# Sequence changes in a nanobody against a Shewanella plasmid stabilisation system protein

The target was a plasmid stabilisation system protein from Shewanella.

Target sequence: MNNALEILYTEAFKADVKIAINWKSKVIGLAEARDLIKGLLRDIDNQIRLFPESGSQIDFVPIGVHYSALLKGDYRAVYKIEQDSSGKMTIYLLMFCHQRMDYQTLMRQRHMMKIMNK

Starting nanobody, numbered sequentially along the chain: QVQLVESGGGLVQPGGSLRLSCAASGFNINNRLMGWYRQAPGKQRELVARFIPGLFAEYADSVKGRFTISGDNAKNTVYLQMNSLKPEDTAVYYCNAGTFGRSSGGNAPDYWGQGTQVTVSS

Computed backbone of the complex, before any changes:
């Protein structure tokens, strides 16, 4: 029985996806933007389930925190891998943004806010 | 302990409606891909509807416009509203957590309920 991987869509990630759809809809229309981004999320989910550690590591990660980034189409998903002593992986999808956004600065800001609001 | 418990199935005439419920415990539905699948006798289990709560939903072509997936975060419950039911909708309906893409390489864990029977017959 291989029961060791879960993917969690955080509220921040879902909010980012809605913003991305809204922005893209101004260029290609709402229905097309939804279809495009839904397809990208499916591809991201599939790749993480097959190859959870294939994402690029974020260089500025504070001690004890490891983030990964995965580029699909023109968009980037940032996620965190947590693994318990049994080997179960929990994947937290944390941020979704266009590839031209400064995602490393945004992620640092969100991480610092999480620590302060703890 | 992750648990998914379906309810709301039954016998209904063609054109009727049913609302299926999936009560989840051991995890929060709001941060997971949730879905409904169905299996008719002699057929493979097939996707009916899935969604990331609060984001967007995906439906099989055969049910688009007739079925609606939704969730209630306070009750940690997912629903499938089934309208304009047809005999071909007859199946055991299963709630699922964790599957979004195509079938995986076979090892990604999914959580399934026990199923609830829906029978559409005149």
């Amino acid at each position: 029985m291989n029961n060791a991987l879960e993917i969690l869509y955080t509220e921040a990630f879902k909010a980012d996806v809605k913003i991305a759809i809204n922005w893209k809809s101004k260029v290609i229309g709402l229905a097309e933007a939804r279809d495009l981004i839904k397809g990208l999320l499916r591809d991201i989910d599939n790749q993480i389930r097959l190859f959870p550690e294939s994402g690029s590591q974020i260089d500025f990660v504070p001690i004890g925190v490891h983030y990964s980034a995965l580029l699909k189409g023109d968009y980037r998903a940032v996620y965190k891998i947590e693994q318990d002593s049994s080997g179960k992986m929990t994947i937290y999808l944390l941020m979704f943004c266009h590839q031209r956004m400064d995602y490393q600065t945004l992620m640092r800001q969100r991480h610092m806010m999480k620590i302060m609001n703890k | 302990q992750v648990q998914l418990v379906e309810s709301g199935g039954g016998l209904v005439q063609p054109g009727g409606s049913l609302r299926l419920s999936c009560a989840a415990s051991g995890f929060n539905i709001n941060n997971r891909l949730m879905g409904w699948y169905r299996q008719a006798p002699g057929k493979q289990r097939e996707l009916v509807a899935r969604f990331i709560p609060g984001l967007f939903a995906e439906y099989a072509d055969s049910v688009k416009g007739r079925f609606t997936i939704s969730g209630d975060n306070a009750k940690n419950t997912v629903y499938l509203q089934m309208n304009s039911l047809k005999p071909e909708d007859t199946a055991v309906y299963y709630c699922n957590a964790g599957t979004f893409g195509r079938s995986s390489g076979g090892n990604a864990p999914d959580y399934w309920g026990q199923g609830t029977q829906v029978t559409v017959s005149s």

All structures and binding outcomes described here were predicted by computation, and none was measured.

## Step 1: N30D and G54N

In the starting nanobody, the first working design, N30 in CDR1 hydrogen-bonded to target E11 and K14, and the backbone of G54 in CDR2 bonded to target K18. With N30D and G54N, predicted binding was essentially unchanged, and neither change was kept.

Backbone bonds to K14 and K18 persisted, but D30 lost the side-chain bonds and placed a negative charge near E11. Those side-chain bonds may therefore have contributed little.

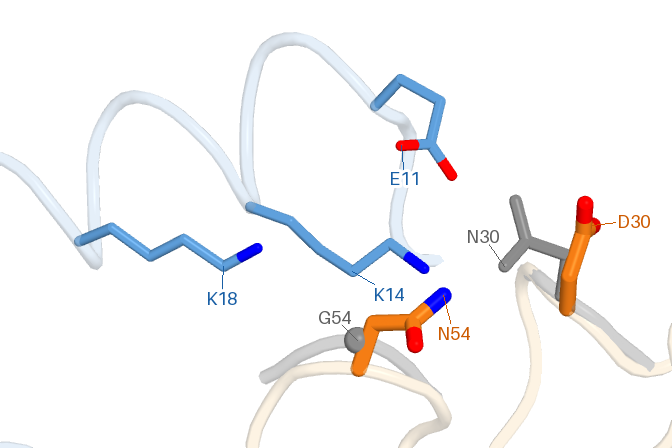
N30D and G54N near target E11, K14 and K18, with old side chains gray, new ones orange and target residues blue. Here and below, any dashes link polar atoms that lie close in one sampled model; only those that persist from model to model count as bonds in the text.

## Step 2: I52L, F100L and A108G

Binder I52 in CDR2 rested against target Y9. In CDR3, F100 lay on target L41, R42 and D45, while A108 had no consistent partner. With I52L, F100L and A108G, the modelled complex seemed about as tightly bound, so the working design stood.

Both leucines retained the old contacts, and L52 also reached target K14. Binder G108 grazed target L5 and R49, and the G101 backbone gained a bond to target D45. Position 100 apparently did not need an aromatic ring.

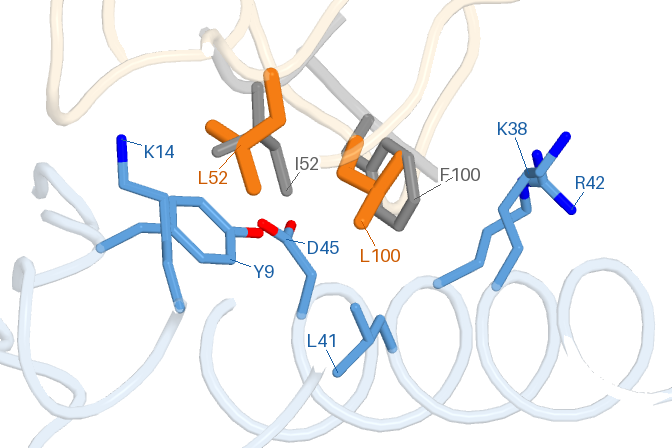
F100L and I52L with target Y9, K14, L41, R42 and D45.

## Step 3: P53Q and L55Y

In CDR2, the P53 backbone bonded to target K14, and L55 sat against the helical target residues K14, V17 and K18. Given P53Q and L55Y, the nanobody was expected to bind far worse, and both were discarded.

The variant could not be placed reliably. Losing proline's rigidity or crowding the helix with tyrosine might have been responsible.

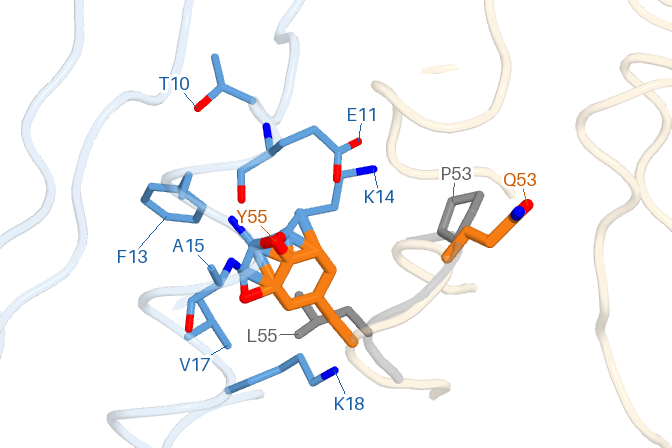
L55Y and P53Q with target K14, V17, K18 and their neighbours.

## Step 4: I52L and F56V

Binder I52 touched target Y9, and F56, also in CDR2, covered target K38 and L41. For I52L with F56V, predicted binding deteriorated relative to the working design, which was retained.

L52 still met Y9, but V56 contacted target R34 in place of K38 and L41. Since I52L had been tolerated in step 2, the likelier cause was valine's inability to fill the ring's space.

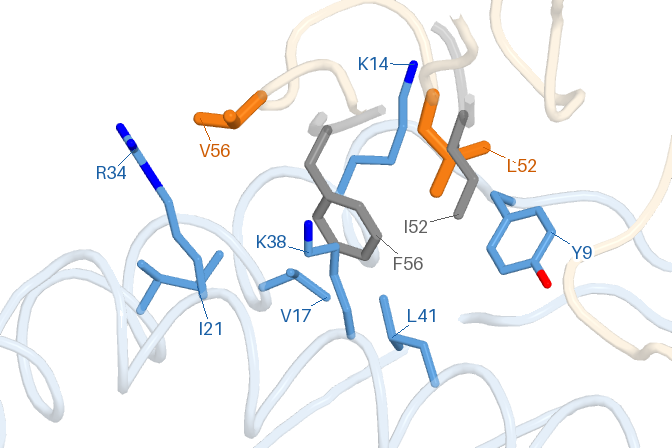
F56V and I52L with target Y9, R34, K38 and L41.

## Step 5: N31H and G98S

N31 in CDR1 leaned on target L8 and shared a backbone-to-backbone hydrogen bond with Y9 in the same target strand. The backbone of G98 in CDR3 bonded to target R49. With N31H and G98S, the computed complex appeared about as tightly bound, and the pair was not adopted.

H31 preserved the backbone bond but left L8, and S98 made no lasting contact. Neither lost interaction seemed essential.

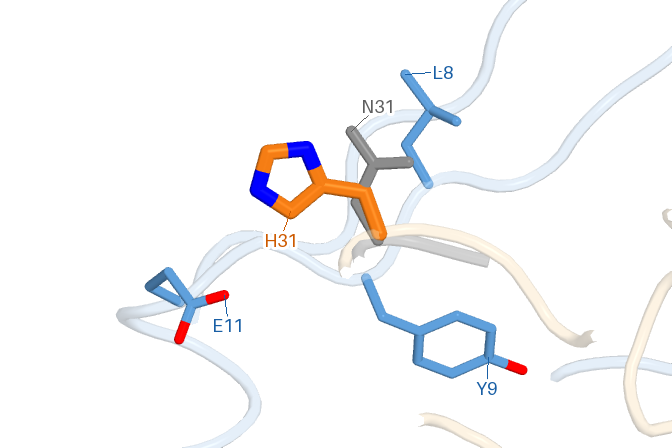
N31H beside target L8, Y9 and E11.

## Step 6: N31F and T99A

Binder N31 contacted target L8 and Y9, while T99 in CDR3 only brushed target R49. Given N31F and T99A, the nanobody was predicted to bind better, and it became the working design.

F31 kept the backbone bond and spread across target L8, Y9 and E11, and A99 settled against R49. Broader coverage of the strand, a closer fit at R49, or both could explain the gain.

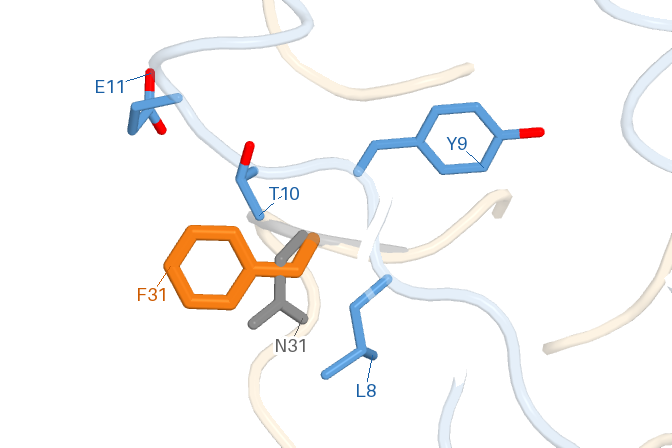
N31F beside target L8, Y9, T10 and E11.

## Step 7: F31W, E58Q and A108H

Binder F31 covered target L8, Y9 and E11, and A108 now touched target L5. E58 in CDR2 lay against target K38 and formed a salt bridge with R42. After F31W, E58Q and A108H, predicted binding deteriorated sharply, and the changes were dropped.

No dependable pose emerged. Added bulk at 31 or 108 and the lost charge at 58 were all plausible causes.

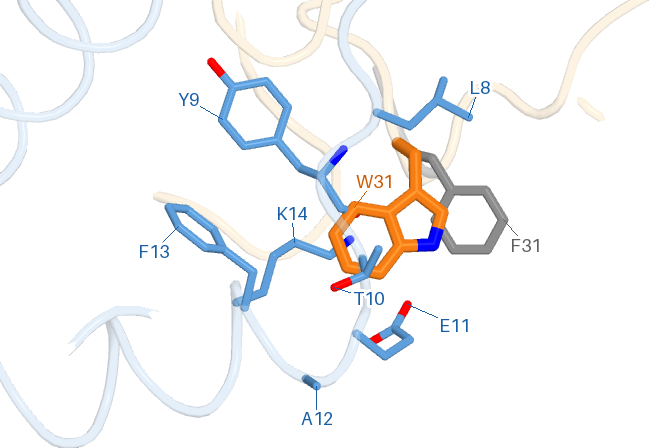
F31W laid onto the earlier design's pose, beside target L8 through K14.

## Step 8: F31I and A108S

F31I and A108S replaced the binder's ring over target L8, Y9 and E11 and its methyl group against target L5. The modelled complex seemed more loosely bound, so the working design stayed.

I31 held L8 and Y9, including the backbone bond, but missed E11. S108 exchanged the L5 contact for a hydrogen bond to target R49. Reduced packing at either site may have outweighed that bond.

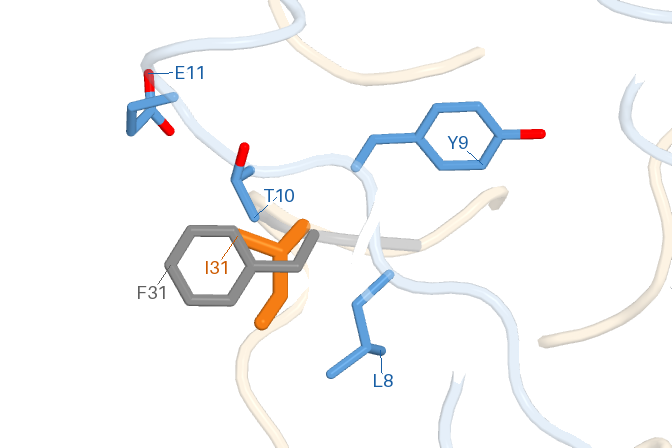
F31I beside target L8, Y9, T10 and E11.

## Step 9: R32W, F56P and E58G

R32 in CDR1 formed a salt bridge with target E6 and touched L8. Binder F56 nestled among target I21, R34, K38 and L41, and E58 paired with target R42. Given R32W, F56P and E58G, the nanobody was expected to bind much worse and was set aside.

Its position on the target was uncertain. Removing two salt-bridging side chains and a large nonpolar one probably cost too much, and proline may also have distorted CDR2.

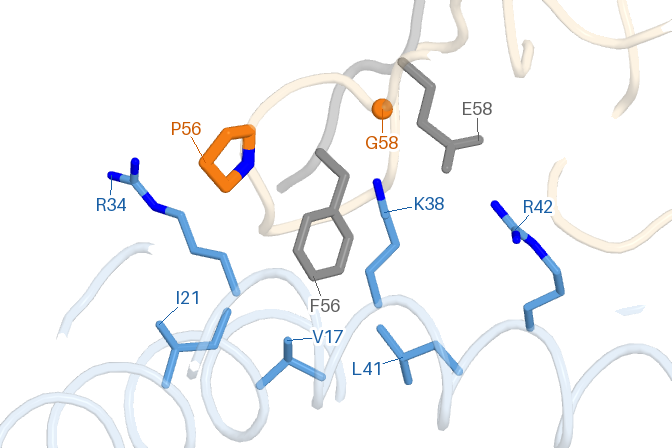
F56P and E58G with target I21, R34, K38, L41 and R42.

## Step 10: L33W, I52V and P53Y

L33 in CDR1 skimmed target Y9, I52 rested on it, and the P53 backbone bonded to target K14. With L33W, I52V and P53Y, computed binding weakened, and none was carried forward.

W33 lay against Y9 and hydrogen-bonded to it, V52 and Y53 kept the old contacts, and binder L55 gained target Y9 and R34. However, binder F31 lost target E11, and G98 lost its bond to target R49. The larger rings may have shifted the loops unfavourably.

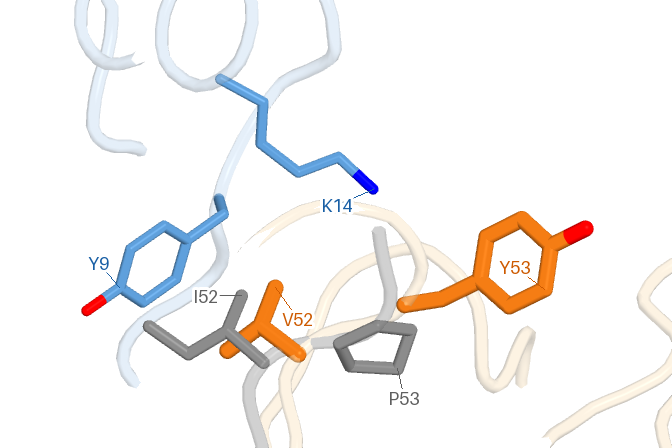
I52V and P53Y with target Y9 and K14.

## Step 11: L33I and I52Y

L33I and I52Y altered two binder neighbours of target Y9, the first in marginal contact and the second seated against it. The predicted complex seemed far more loosely bound, and both were rejected.

Both new residues contacted Y9, but binder F31 no longer packed against it, and F100 lost target R42. Binder A99 traded packing for a backbone bond to target R49, while R32 added packing against target E6. Crowding around Y9 was possible, although these shifts did not clearly explain so large a decline.

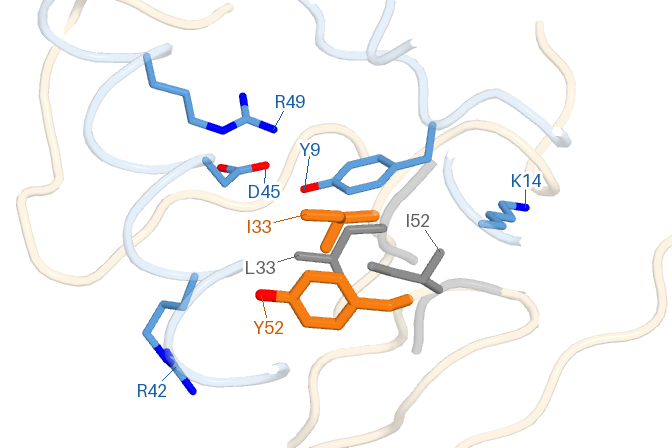
I52Y and L33I with target Y9, K14, R42, D45 and R49.

## Step 12: R32H and G54S

Binder R32 paired with target E6 and touched L8, and the G54 backbone bonded to target K18. Given R32H and G54S, the nanobody was predicted to bind much as before, leaving the working design in place.

H32 contacted both partners and hydrogen-bonded to E6, perhaps compensating for the salt bridge, and S54 kept the backbone bond. Binder N107 gained target N3, while F31 and A99 lost their packing against target Y9 and R49, respectively.

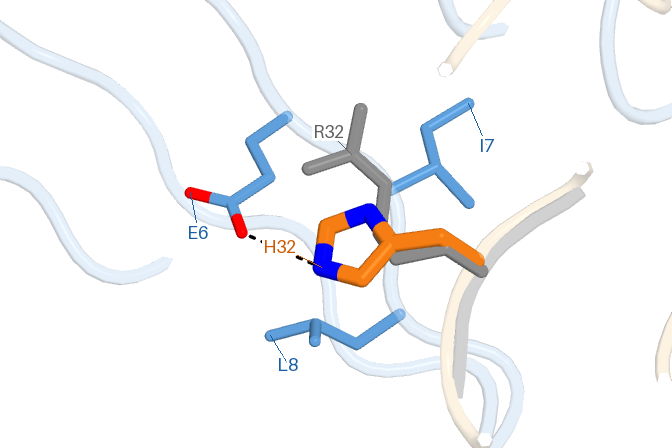
R32H beside target E6, I7 and L8.

## Step 13: L33P and L55N

Binder L33 lightly touched target Y9, and L55 lay on target V17 and K18. After L33P and L55N, predicted binding fell steeply, and neither was retained.

The binding geometry was too uncertain to assign contacts. Proline may have disturbed the backbone after CDR1's contact residues, and polar asparagine probably suited V17 poorly.

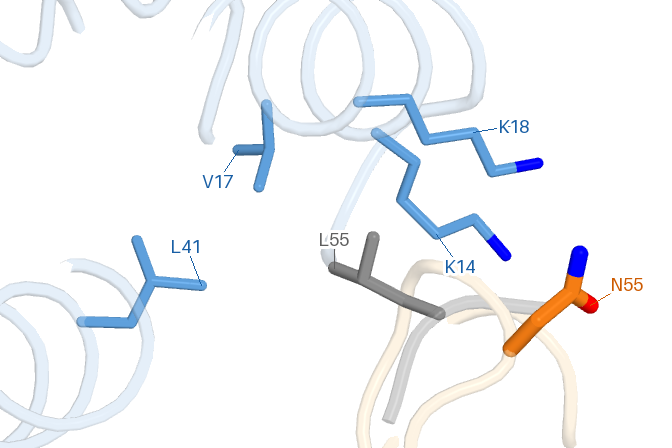
L55N laid onto the earlier design's pose, with target K14, V17, K18 and L41.

## Step 14: F100L and R102T

In CDR3, F100 covered the helical target residues L41, R42 and D45, whereas R102 had no stable contact. With F100L and R102T, the modelled complex seemed more tightly bound, and this became the working design.

L100 kept the same partners. The backbones of binder T102 and S103 bonded to target N46, and that of G101 to target D45, although G98 released target R49. F100L had brought no gain alongside other changes in step 2, suggesting that R102T, alone or with leucine, helped the loop settle along the helix.

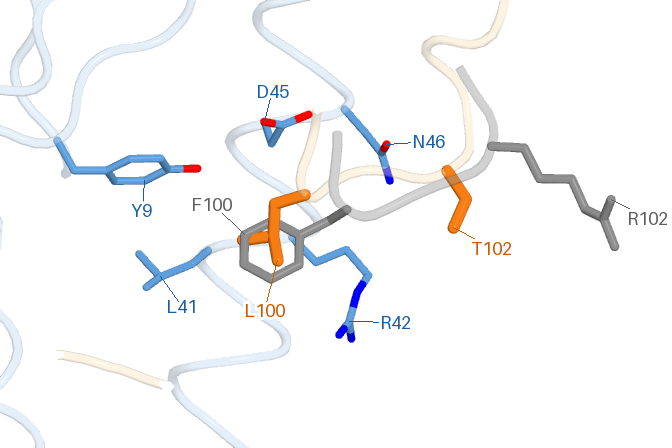
F100L and R102T with target L41, R42, D45 and N46.

## Step 15: A99S, G105V and P109I

Also in CDR3, A99 touched target R49, G105 lacked a regular partner, and P109 rested on target A4 and L5. Given A99S, G105V and P109I, the nanobody was expected to bind better, and all three entered the working design.

S99 hydrogen-bonded to R49, and V105 met target L50. I109 extended the packing to target E6 and K88 and bonded backbone to backbone with L5, plausibly through the amide hydrogen that proline lacks. Together these gains apparently outweighed a lost bond between binder Y111 and target E6.

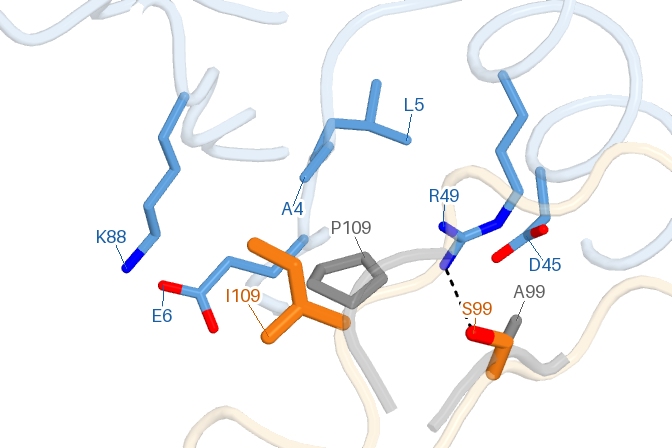
P109I and A99S with target A4, L5, E6, R49 and K88.

## Step 16: R32H and V105Y

Binder R32 held its salt bridge to target E6 and its contact with L8, and V105 sat against target L50. With R32H and V105Y, predicted binding deteriorated greatly, and the working design was kept.

H32 behaved as in step 12, and Y105 still touched L50. Target D45 switched its bond from binder G101 to S99, and G98 regained target R49. The earlier tolerance of R32H pointed to tyrosine's bulk, but the contacts left the size of the loss unexplained.

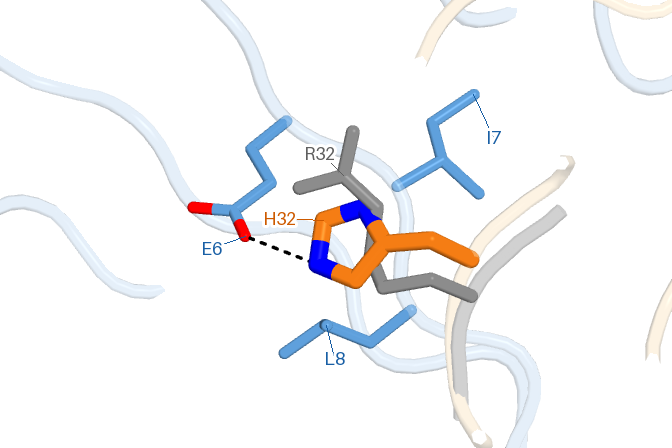
R32H with target E6, I7 and L8.

## The design carrying N31F, A99S, F100L, R102T, G105V and P109I

The best design came from step 15 and incorporated steps 6 and 14, with position 99 passing from threonine through alanine to serine. It was predicted to bind far better than the starting nanobody, with a confidently modelled interface.

Final sequence: QVQLVESGGGLVQPGGSLRLSCAASGFNINFRLMGWYRQAPGKQRELVARFIPGLFAEYADSVKGRFTISGDNAKNTVYLQMNSLKPEDTAVYYCNAGSLGTSSVGNAIDYWGQGTQVTVSS

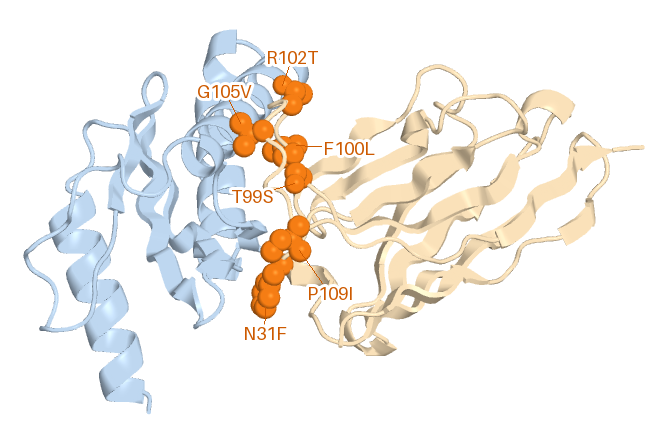
The final complex, with the target pale blue, the binder pale orange and side chains that differ from the start as orange spheres.

Along the target strand from L5 to Y9, the predictions favoured backbone pairing backed by nonpolar side chains, supplied by binder F31 and I109, with a hydrogen-bond donor at binder 32 facing target E6. Over Y9 and the target helices, they favoured medium aliphatic residues at binder 52, 55 and 100, phenylalanine at 56, and glutamate at 58 opposite target K38 and R42. The preferred CDR3 laid its backbone along target D45 and N46, with small polar residues at 99 and 102 and a compact valine at 105 against target L50.

The predictions disfavoured variants that added large rings at binder 33, 52, 53, 55 or 105, introduced proline at 33 or 56, or replaced F31, P53, L55, F56 or E58. Because every change was made in combination, these preferences for individual positions remained inferences.